The surface covered by the binder is made up largely of β-strands and their adjoining loops, with a tryptophan and several aliphatic side chains lying among charged residues, most of them acidic. It belongs to a bacterial DUF2442 domain-containing protein, of which the sequence below may be a single domain. The binder is a nanobody (VHH), numbered sequentially along its chain and not by an antibody scheme. All structures here are computer models, and every effect on binding is predicted from them, not measured.

Target sequence: MLHLIDAKYVSDYRIWVSFDDGSDGVVNLSNLLKGPIFEPLKEFDQFKAFTVDPELETVVWSNGADLAPEFLKAHLEPNH

Starting nanobody: QVQLVESGGGLVQAGGSLRLSCAASGSTSSINAVGWYRQAPGKERELVAAIISENGRTYYADSVKGRFTISRDNAKNTVYLQMNSLKPEDTAVYYCAANVVAELKKYWGQGTQVTVSS

Here is the predicted structure of the unmutated complex.
Amino acid sequence: MLHLIDAKYVSDYRIWVSFDDGSDGVVNLSNLLKGPIFEPLKEFDQFKAFTVDPELETVVWSNGADLAPEFLKAHLEPNH
Amino acid sequence: QVQLVESGGGLVQAGGSLRLSCAASGSTSSINAVGWYRQAPGKERELVAAIISENGRTYYADSVKGRFTISRDNAKNTVYLQMNSLKPEDTAVYYCAANVVAELKKYWGQGTQVTVSS
């Protein structure tokens, strides 16, 4: 099962994510924040406030939104 | 830019211990995370352990939990991998890697060989 081990804000709606299978990279979430729970995250100060929950090992926001590690990995951009 | 140099590899009998070092130079304050990876012949490179610079949180692959410990000495810009209770299946080339998010780049060392004899 894939787990997220780290996430860092890059710019705009882009984050760098790292997984326990050793892969990592950038995900651009600008077109992926859809639905009522994600709509508040379009505000940058809310978007930047994500954490990696050490028990769930995924990206979470204080309003209860989260993103599955497999979803994030499927949207990794090519490096450079 | 960041440069990484691994050291501490060698030949050791099963049940033994080794301590690997990953010395970083260059723009070391920009490093967000350091990971140890290993690659055995004919196998894919796998993440073994990682340490997150911001908070010191560590991660370990299931195959090494309880046996390996990753740690950091910020004064020396060096990350260590203490490997205890070594098994023949730990035989691999070990690489350290550093993620630098500001550069959108991952830097790799040259690798150090670890060989565990039965």

In the starting model, the nanobody's framework residues Tyr37 and Leu47 rest on the target's Asp20–Gly22 segment. In CDR2, Ile52 lies against target Asp6, Glu54 pairs with target Lys8, Arg57 reaches target Val52 and Pro54, and Tyr59 covers target Ile5 and Asp20. In CDR3, Asn99, Val101 and Leu104 gather around target Trp16, while Lys106 forms a salt bridge with target Asp24. Each round mutates the nanobody and compares the variant with the reference, meaning the best design up to that point.

In round 1, Ile52→Pro is a predicted gain for binding. This CDR2 position lies against target Asp6 both before and after the mutation, so the contacts do not explain the gain. Proline restricts the backbone and may help hold the loop in a suitable shape. The variant becomes the reference.

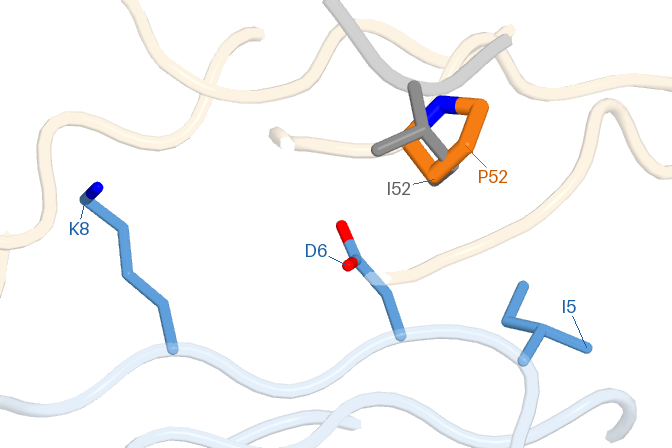
Ile52→Pro near target Ile5, Asp6 and Lys8, with the old side chain in gray, the new one in orange and target residues in blue. Dashes in these pictures mark polar contacts in a single prediction; the text goes by what most predictions agree on, which may be fewer bonds.

Round 2 tests Tyr59→Arg, and binding-wise the variant is predicted to be severely impaired. The CDR2 tyrosine rests on target Ile5 and Asp20 and hydrogen-bonds to the Asp20 backbone. Arginine might seem suited to such acidic surroundings, but the variant cannot be placed reliably on the target, which leaves the cause open. Tyr59 stays.

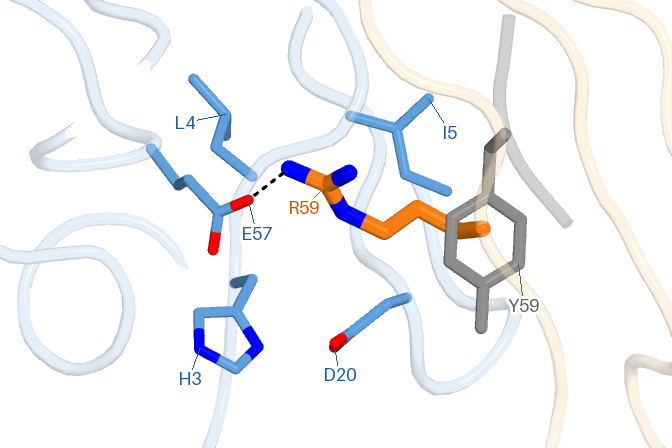
Tyr59→Arg with target Leu4, Ile5, Asp20 and Glu57.

In round 3, the Glu54→Asp variant's engagement with the target likely fades sharply. In the current reference, Glu54 of CDR2 only grazes target Lys8. Aspartate keeps the charge on a side chain one carbon shorter, yet the model finds no dependable binding arrangement. So faint a contact hardly accounts for the drop, and the mutation is set aside.

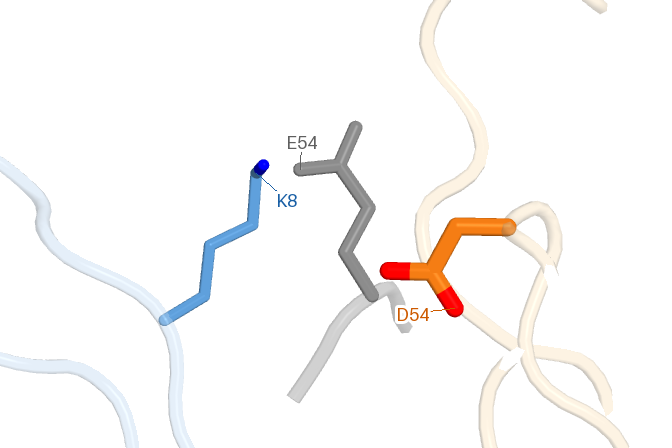
Glu54→Asp beside target Lys8, with the variant superimposed on the reference pose.

Predicted affinity after Ser53→Trp, in round 4, is greatly reduced. Ser53 of CDR2 hydrogen-bonds to target Asp6 through both its backbone and its side chain. The tryptophan variant has no well-defined pose, possibly because the large, rigid indole is hard to accommodate at this point in the loop. The reference is unchanged.

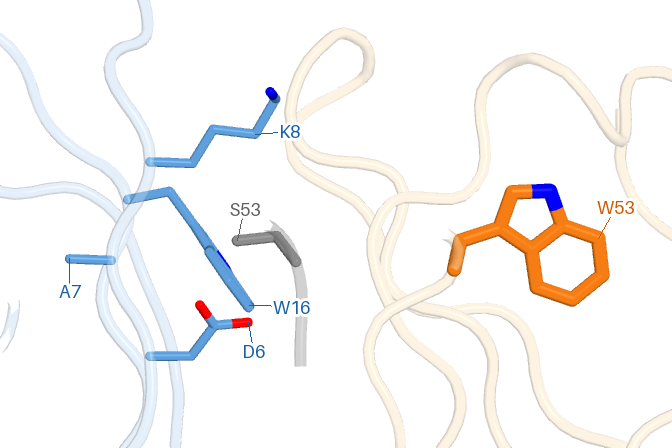
Ser53→Trp superimposed on the reference pose, near target Asp6, Lys8 and Trp16.

In round 5, Ala33→Met/Ser53→Leu is a gain for computed binding. Ala33 of CDR1 only brushes target Asp6 and Trp16, whereas methionine reaches far enough to lie against Trp16 and Ser18. Leu53 gives up the serine's hydrogen bonds and makes no lasting contact, so those bonds appear dispensable here. Elsewhere in the nanobody, Pro52 gains contact with target Ile5 and Asn32 loses contact with target Lys8. A flexible, nonpolar methionine against the indole is a plausible source of the gain, but the two mutations are not tested separately. Both enter the reference.

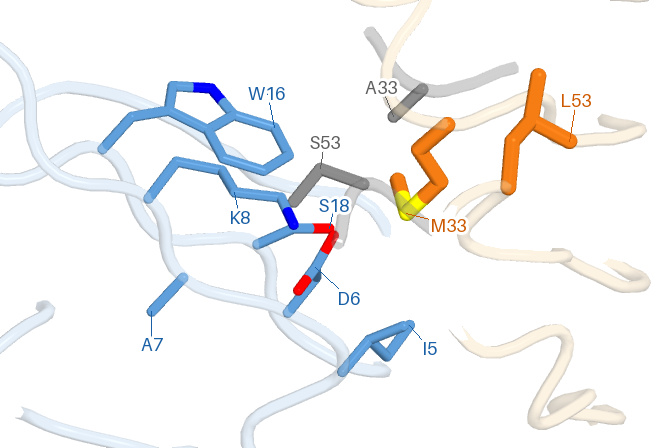
Ala33→Met/Ser53→Leu with target Ile5, Asp6, Trp16 and Ser18.

Round 6 applies Glu54→Asp to the new reference, and binding-wise the variant is predicted to be essentially unchanged. Glu54 now forms a salt bridge with target Lys8. Aspartate preserves it, although its carboxylate lies close to the like charge of target Asp6. The contrast with round 3 suggests that the effect of this shortening depends on the surrounding residues. With nothing gained, Glu54 is retained.

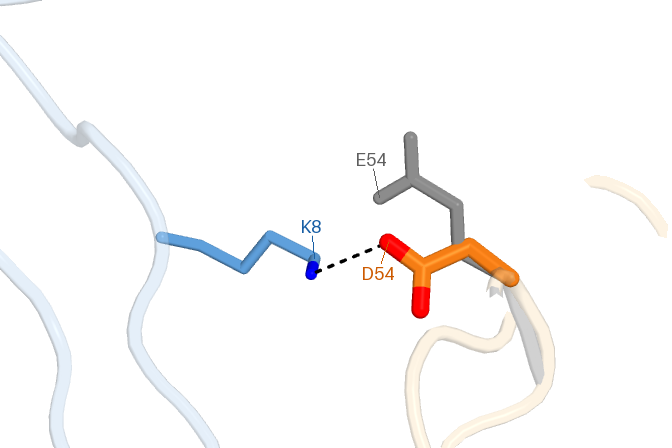
Glu54→Asp next to target Lys8.

In round 7, the Thr28→Val variant's engagement with the target likely remains steady. Neither residue at this CDR1 position makes a persistent contact with the target, so exchanging a hydroxyl for a methyl has little to act on. The mutation is not carried forward.

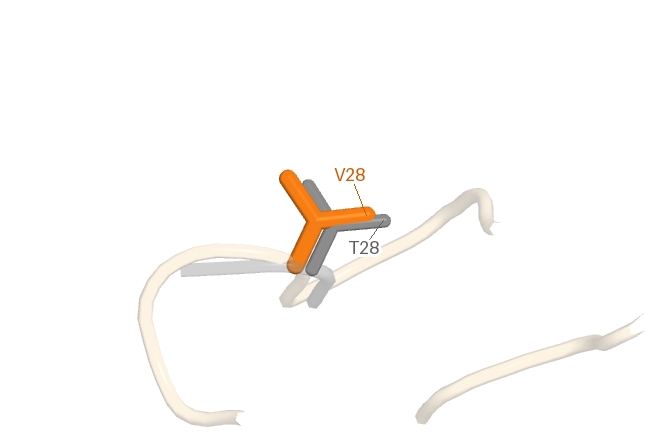
Thr28→Val, with no target residue near enough to be drawn.

Modelled affinity after Val101→Tyr, in round 8, is much reduced. Val101 of CDR3 sits against target Lys8 and Trp16. Tyrosine keeps both contacts and adds a hydrogen bond to target Asp6, but its neighbors in the nanobody rearrange: Met33 loses Trp16, and Leu104 trades target Val26 for Trp16. The larger side chain probably disturbs the packing around the tryptophan by more than a hydrogen bond can repay. Val101 stays.

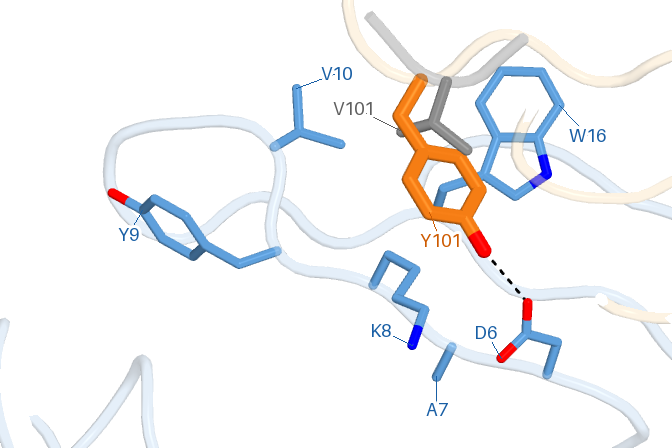
Val101→Tyr among target Asp6, Lys8, Val10 and Trp16.

In round 9, Asn99→Met/Lys106→His, both in CDR3, is an expected loss for binding. Methionine keeps the asparagine's contact with target Trp16 but not its hydrogen bond to target Asp24. Histidine, mostly uncharged at neutral pH, replaces the lysine's salt bridge to Asp24 with a hydrogen bond. The framework also loosens, as Tyr37 leaves target Gly22 and Leu47 leaves target Asp20. Weaker pairing with Asp24 may underlie the loss, though neither mutation can be blamed individually. Neither is kept.

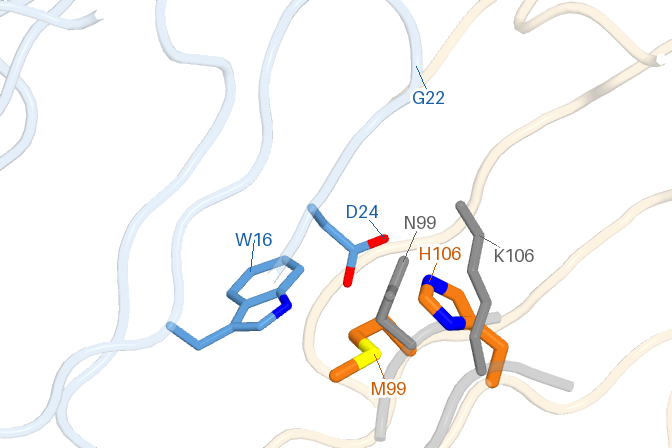
Asn99→Met/Lys106→His with target Trp16, Gly22 and Asp24.

Round 10 introduces Ala50→Trp/Pro52→Gly in CDR2, and the variant's predicted binding is heavily impaired. In the reference, Ala50 lightly touches target Ile5, and Pro52 lies against target Ile5 and Asp6. No reliable complex emerges for the variant. Crowding by tryptophan, added flexibility from glycine, or both could be responsible. The reference stands.

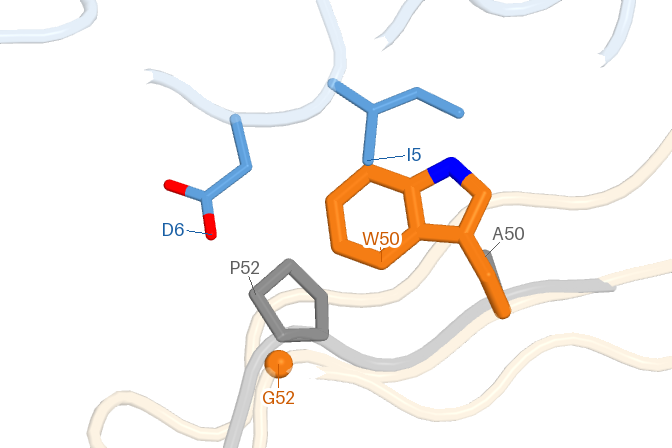
Ala50→Trp/Pro52→Gly superimposed on the reference pose, beside target Ile5 and Asp6.

In round 11, the Tyr59→Arg/Leu104→Glu variant's engagement with the target is predicted to intensify. Arg59 gives up the tyrosine's contacts with target Asp20 but stays against Ile5, hydrogen-bonds to the Leu4 backbone and forms a salt bridge with target Glu57. In CDR3, Leu104 lies against target Val10 and Val26. Glutamate keeps the Val10 contact and pairs with target Arg14, despite approaching the like charge of target Glu77.

Both long side chains thus combine nonpolar contact with a complementary charge, which probably explains the gain. Tyr59→Arg fared badly alone in round 2, but the reference has since changed at positions 33 and 53, so the reversal cannot be assigned to Glu104 alone. Both mutations join the reference.

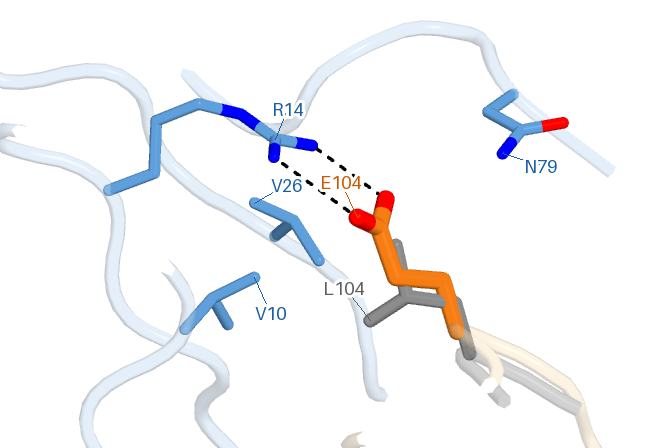
Leu104→Glu with target Val10, Arg14 and Val26.

Computed affinity after Pro52→Leu/Val101→Met, in round 12, is greatly reduced. Leu52 touches target Ile5 and Asp6 just as proline does, and Met101 adds target Val10 to the valine's contacts with Lys8 and Trp16. The contacts therefore do not explain the loss. Lost rigidity at position 52 or extra bulk at position 101 would be consistent with earlier rounds. Both mutations are dropped.

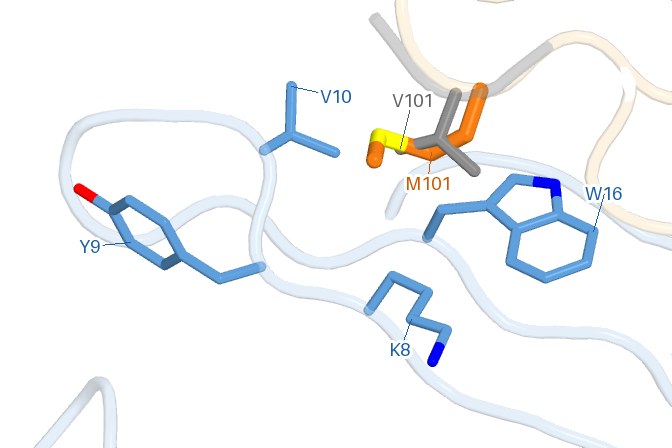
Val101→Met near target Lys8, Val10 and Trp16.

In round 13, Pro52→Asn/Lys106→Asn is a large predicted loss for binding. The pair removes the proline that rests on target Ile5 and Asp6, along with the lysine that both lies against target Asp24 and pairs with its charge. Asparagine supplies neither the ring nor the charge, and the model cannot settle on a pose. The two effects cannot be separated, and the reference is retained.

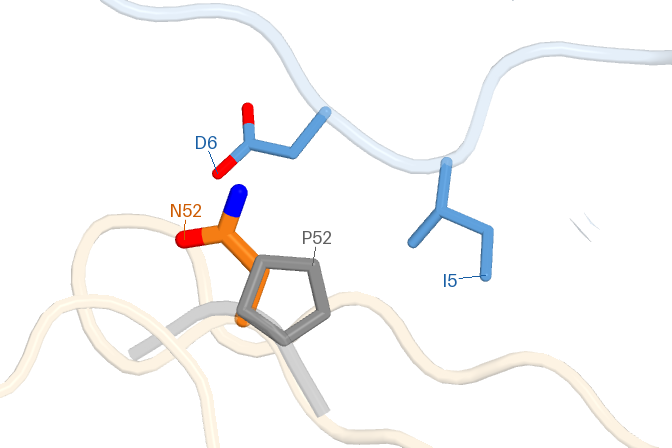
Pro52→Asn superimposed on the reference pose, near target Ile5 and Asp6.

Round 14 tests Lys106→Tyr, and binding-wise the variant is expected to be severely impaired. Tyrosine can donate a hydrogen bond but cannot reproduce the salt bridge to target Asp24, and the variant has no trustworthy placement. As a single mutation, it shows that position 106 matters in its own right, most likely through its positive charge. Lys106 stays.

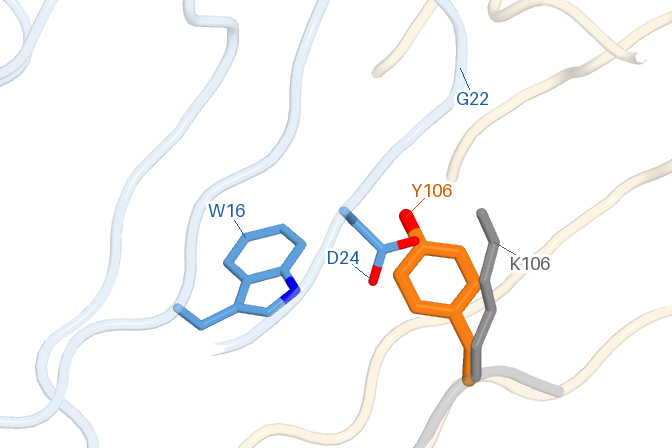
Lys106→Tyr with target Trp16, Gly22 and Asp24.

In round 15, the Arg57→Gln/Asn99→Ile variant's engagement with the target likely fades. Arg57 of CDR2 only skims target Val52 and Pro54, and glutamine makes no sustained contact. Ile99 still meets target Trp16, but sets a nonpolar surface against target Asp24 where asparagine offered a hydrogen bond. The nanobody's Lys106 also loses its packing against Asp24. As in round 9, the result suggests that this carboxylate prefers polar partners, although Gln57 may contribute. Neither mutation is adopted.

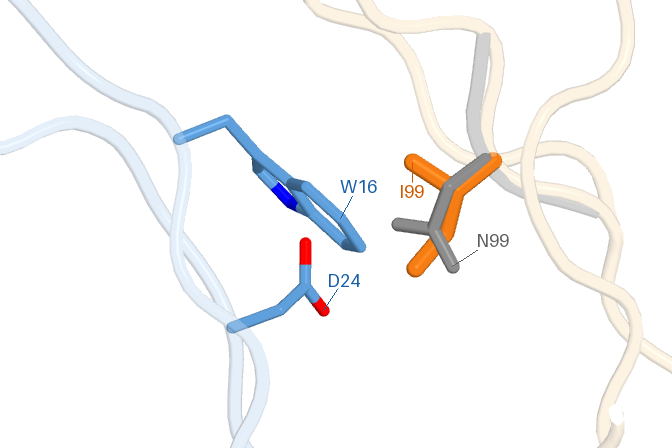
Asn99→Ile with target Trp16 and Asp24.

Predicted affinity after Pro52→Arg/Glu54→Asp, in round 16, is sharply reduced. Arg52 forms a salt bridge with target Asp6 in place of the proline's packing on Ile5 and Asp6, while Asp54 loses the bridge to target Lys8. The whole nanobody shifts. Its Leu47 gains a backbone hydrogen bond with target Asp20, and its Asn99 gains hydrogen bonds to target Asp6 and Ser18. However, Met33 leaves target Trp16 and Ser18, and Tyr37 loses its bond to the target's Gly22 backbone. The new polar contacts appear to be a poor exchange for the original fit, and the reference holds.

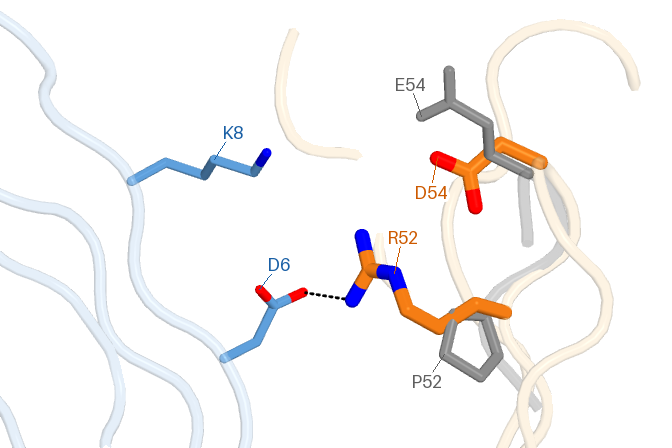
Pro52→Arg/Glu54→Asp near target Asp6 and Lys8, with the reference binder superimposed on the variant's pose.

In round 17, Glu54→Asp/Lys106→Asn is a major loss for modelled binding. The mutations alter the partners of target Lys8 and Asp24 at once, and no credible pose results. Removing the lysine's charge fits the other results at position 106, but Asp54 has varied in effect and may share responsibility. Neither is carried forward.

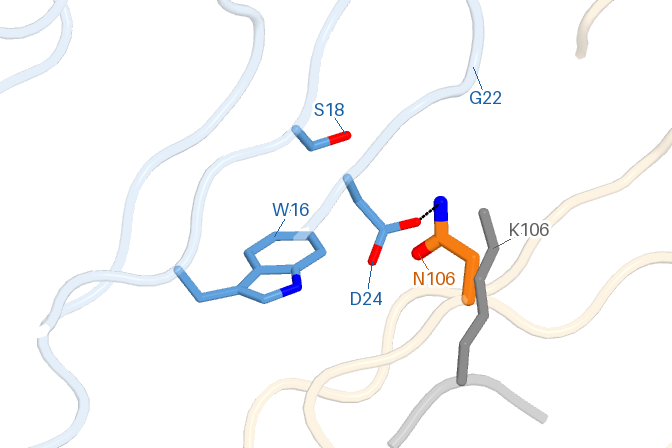
Lys106→Asn with target Trp16, Ser18, Gly22 and Asp24.

Round 18 combines Arg57→Pro/Lys106→Leu, and the variant's computed binding is strongly impaired. Arg57 makes only glancing contact with target Val52 and Pro54, though a proline there could distort CDR2. Leucine offers no counter-charge to target Asp24. The model again fails to position the nanobody with confidence, so either explanation remains an inference. The reference is unchanged.

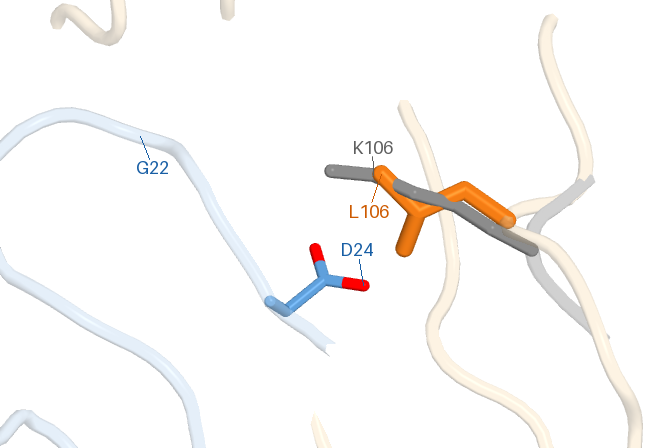
Lys106→Leu superimposed on the reference pose, near target Gly22 and Asp24.

The best design overall is the reference established in round 11, carrying Ala33→Met/Ile52→Pro/Ser53→Leu/Tyr59→Arg/Leu104→Glu. It is predicted to bind far better than the starting nanobody, and its interface is modelled with confidence.

Final nanobody: QVQLVESGGGLVQAGGSLRLSCAASGSTSSINMVGWYRQAPGKERELVAAIPLENGRTRYADSVKGRFTISRDNAKNTVYLQMNSLKPEDTAVYYCAANVVAEEKKYWGQGTQVTVSS

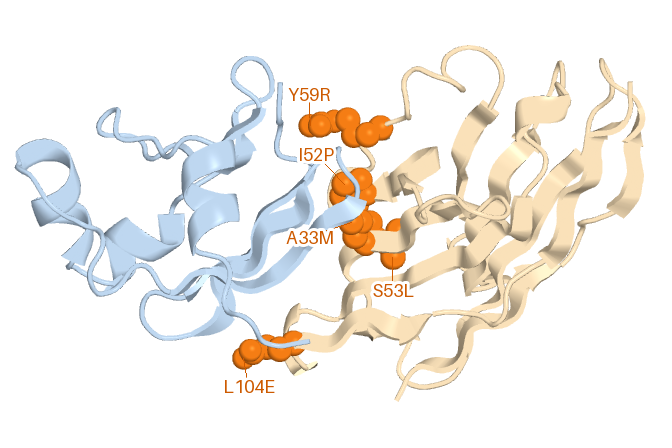
The whole final complex, with the target in pale blue, the nanobody in pale orange and the side chains that differ from the start as orange spheres.

For this target, the predictions favor a close-fitting cover over Trp16, bordered by matched charges. On the binder, the cover consists of a flexible nonpolar residue at position 33, a compact valine at 101 and an asparagine at 99 that also hydrogen-bonds to target Asp24. Proline at 52 is preferred against target Ile5 and Asp6, and framework Tyr37 and Leu47 hold the target's Asp20–Gly22 segment. The best-supported charge pair is binder Lys106 with target Asp24, since every variant lacking that lysine is predicted to bind worse. Binder Glu54 faces target Lys8, while Arg59 and Glu104, favored as a pair, meet target Glu57 and Arg14.

The predictions disfavor tryptophan at binder position 53, tyrosine at 101 and uncharged residues at 106. Variants that replace Pro52, put a nonpolar residue at 99, or put tryptophan at 50 or methionine at 101 also fare worse, though each carries a second mutation. Shortening Glu54 is neutral at best, and an added hydrogen bond or salt bridge does not appear worthwhile when it displaces the packing around target Trp16.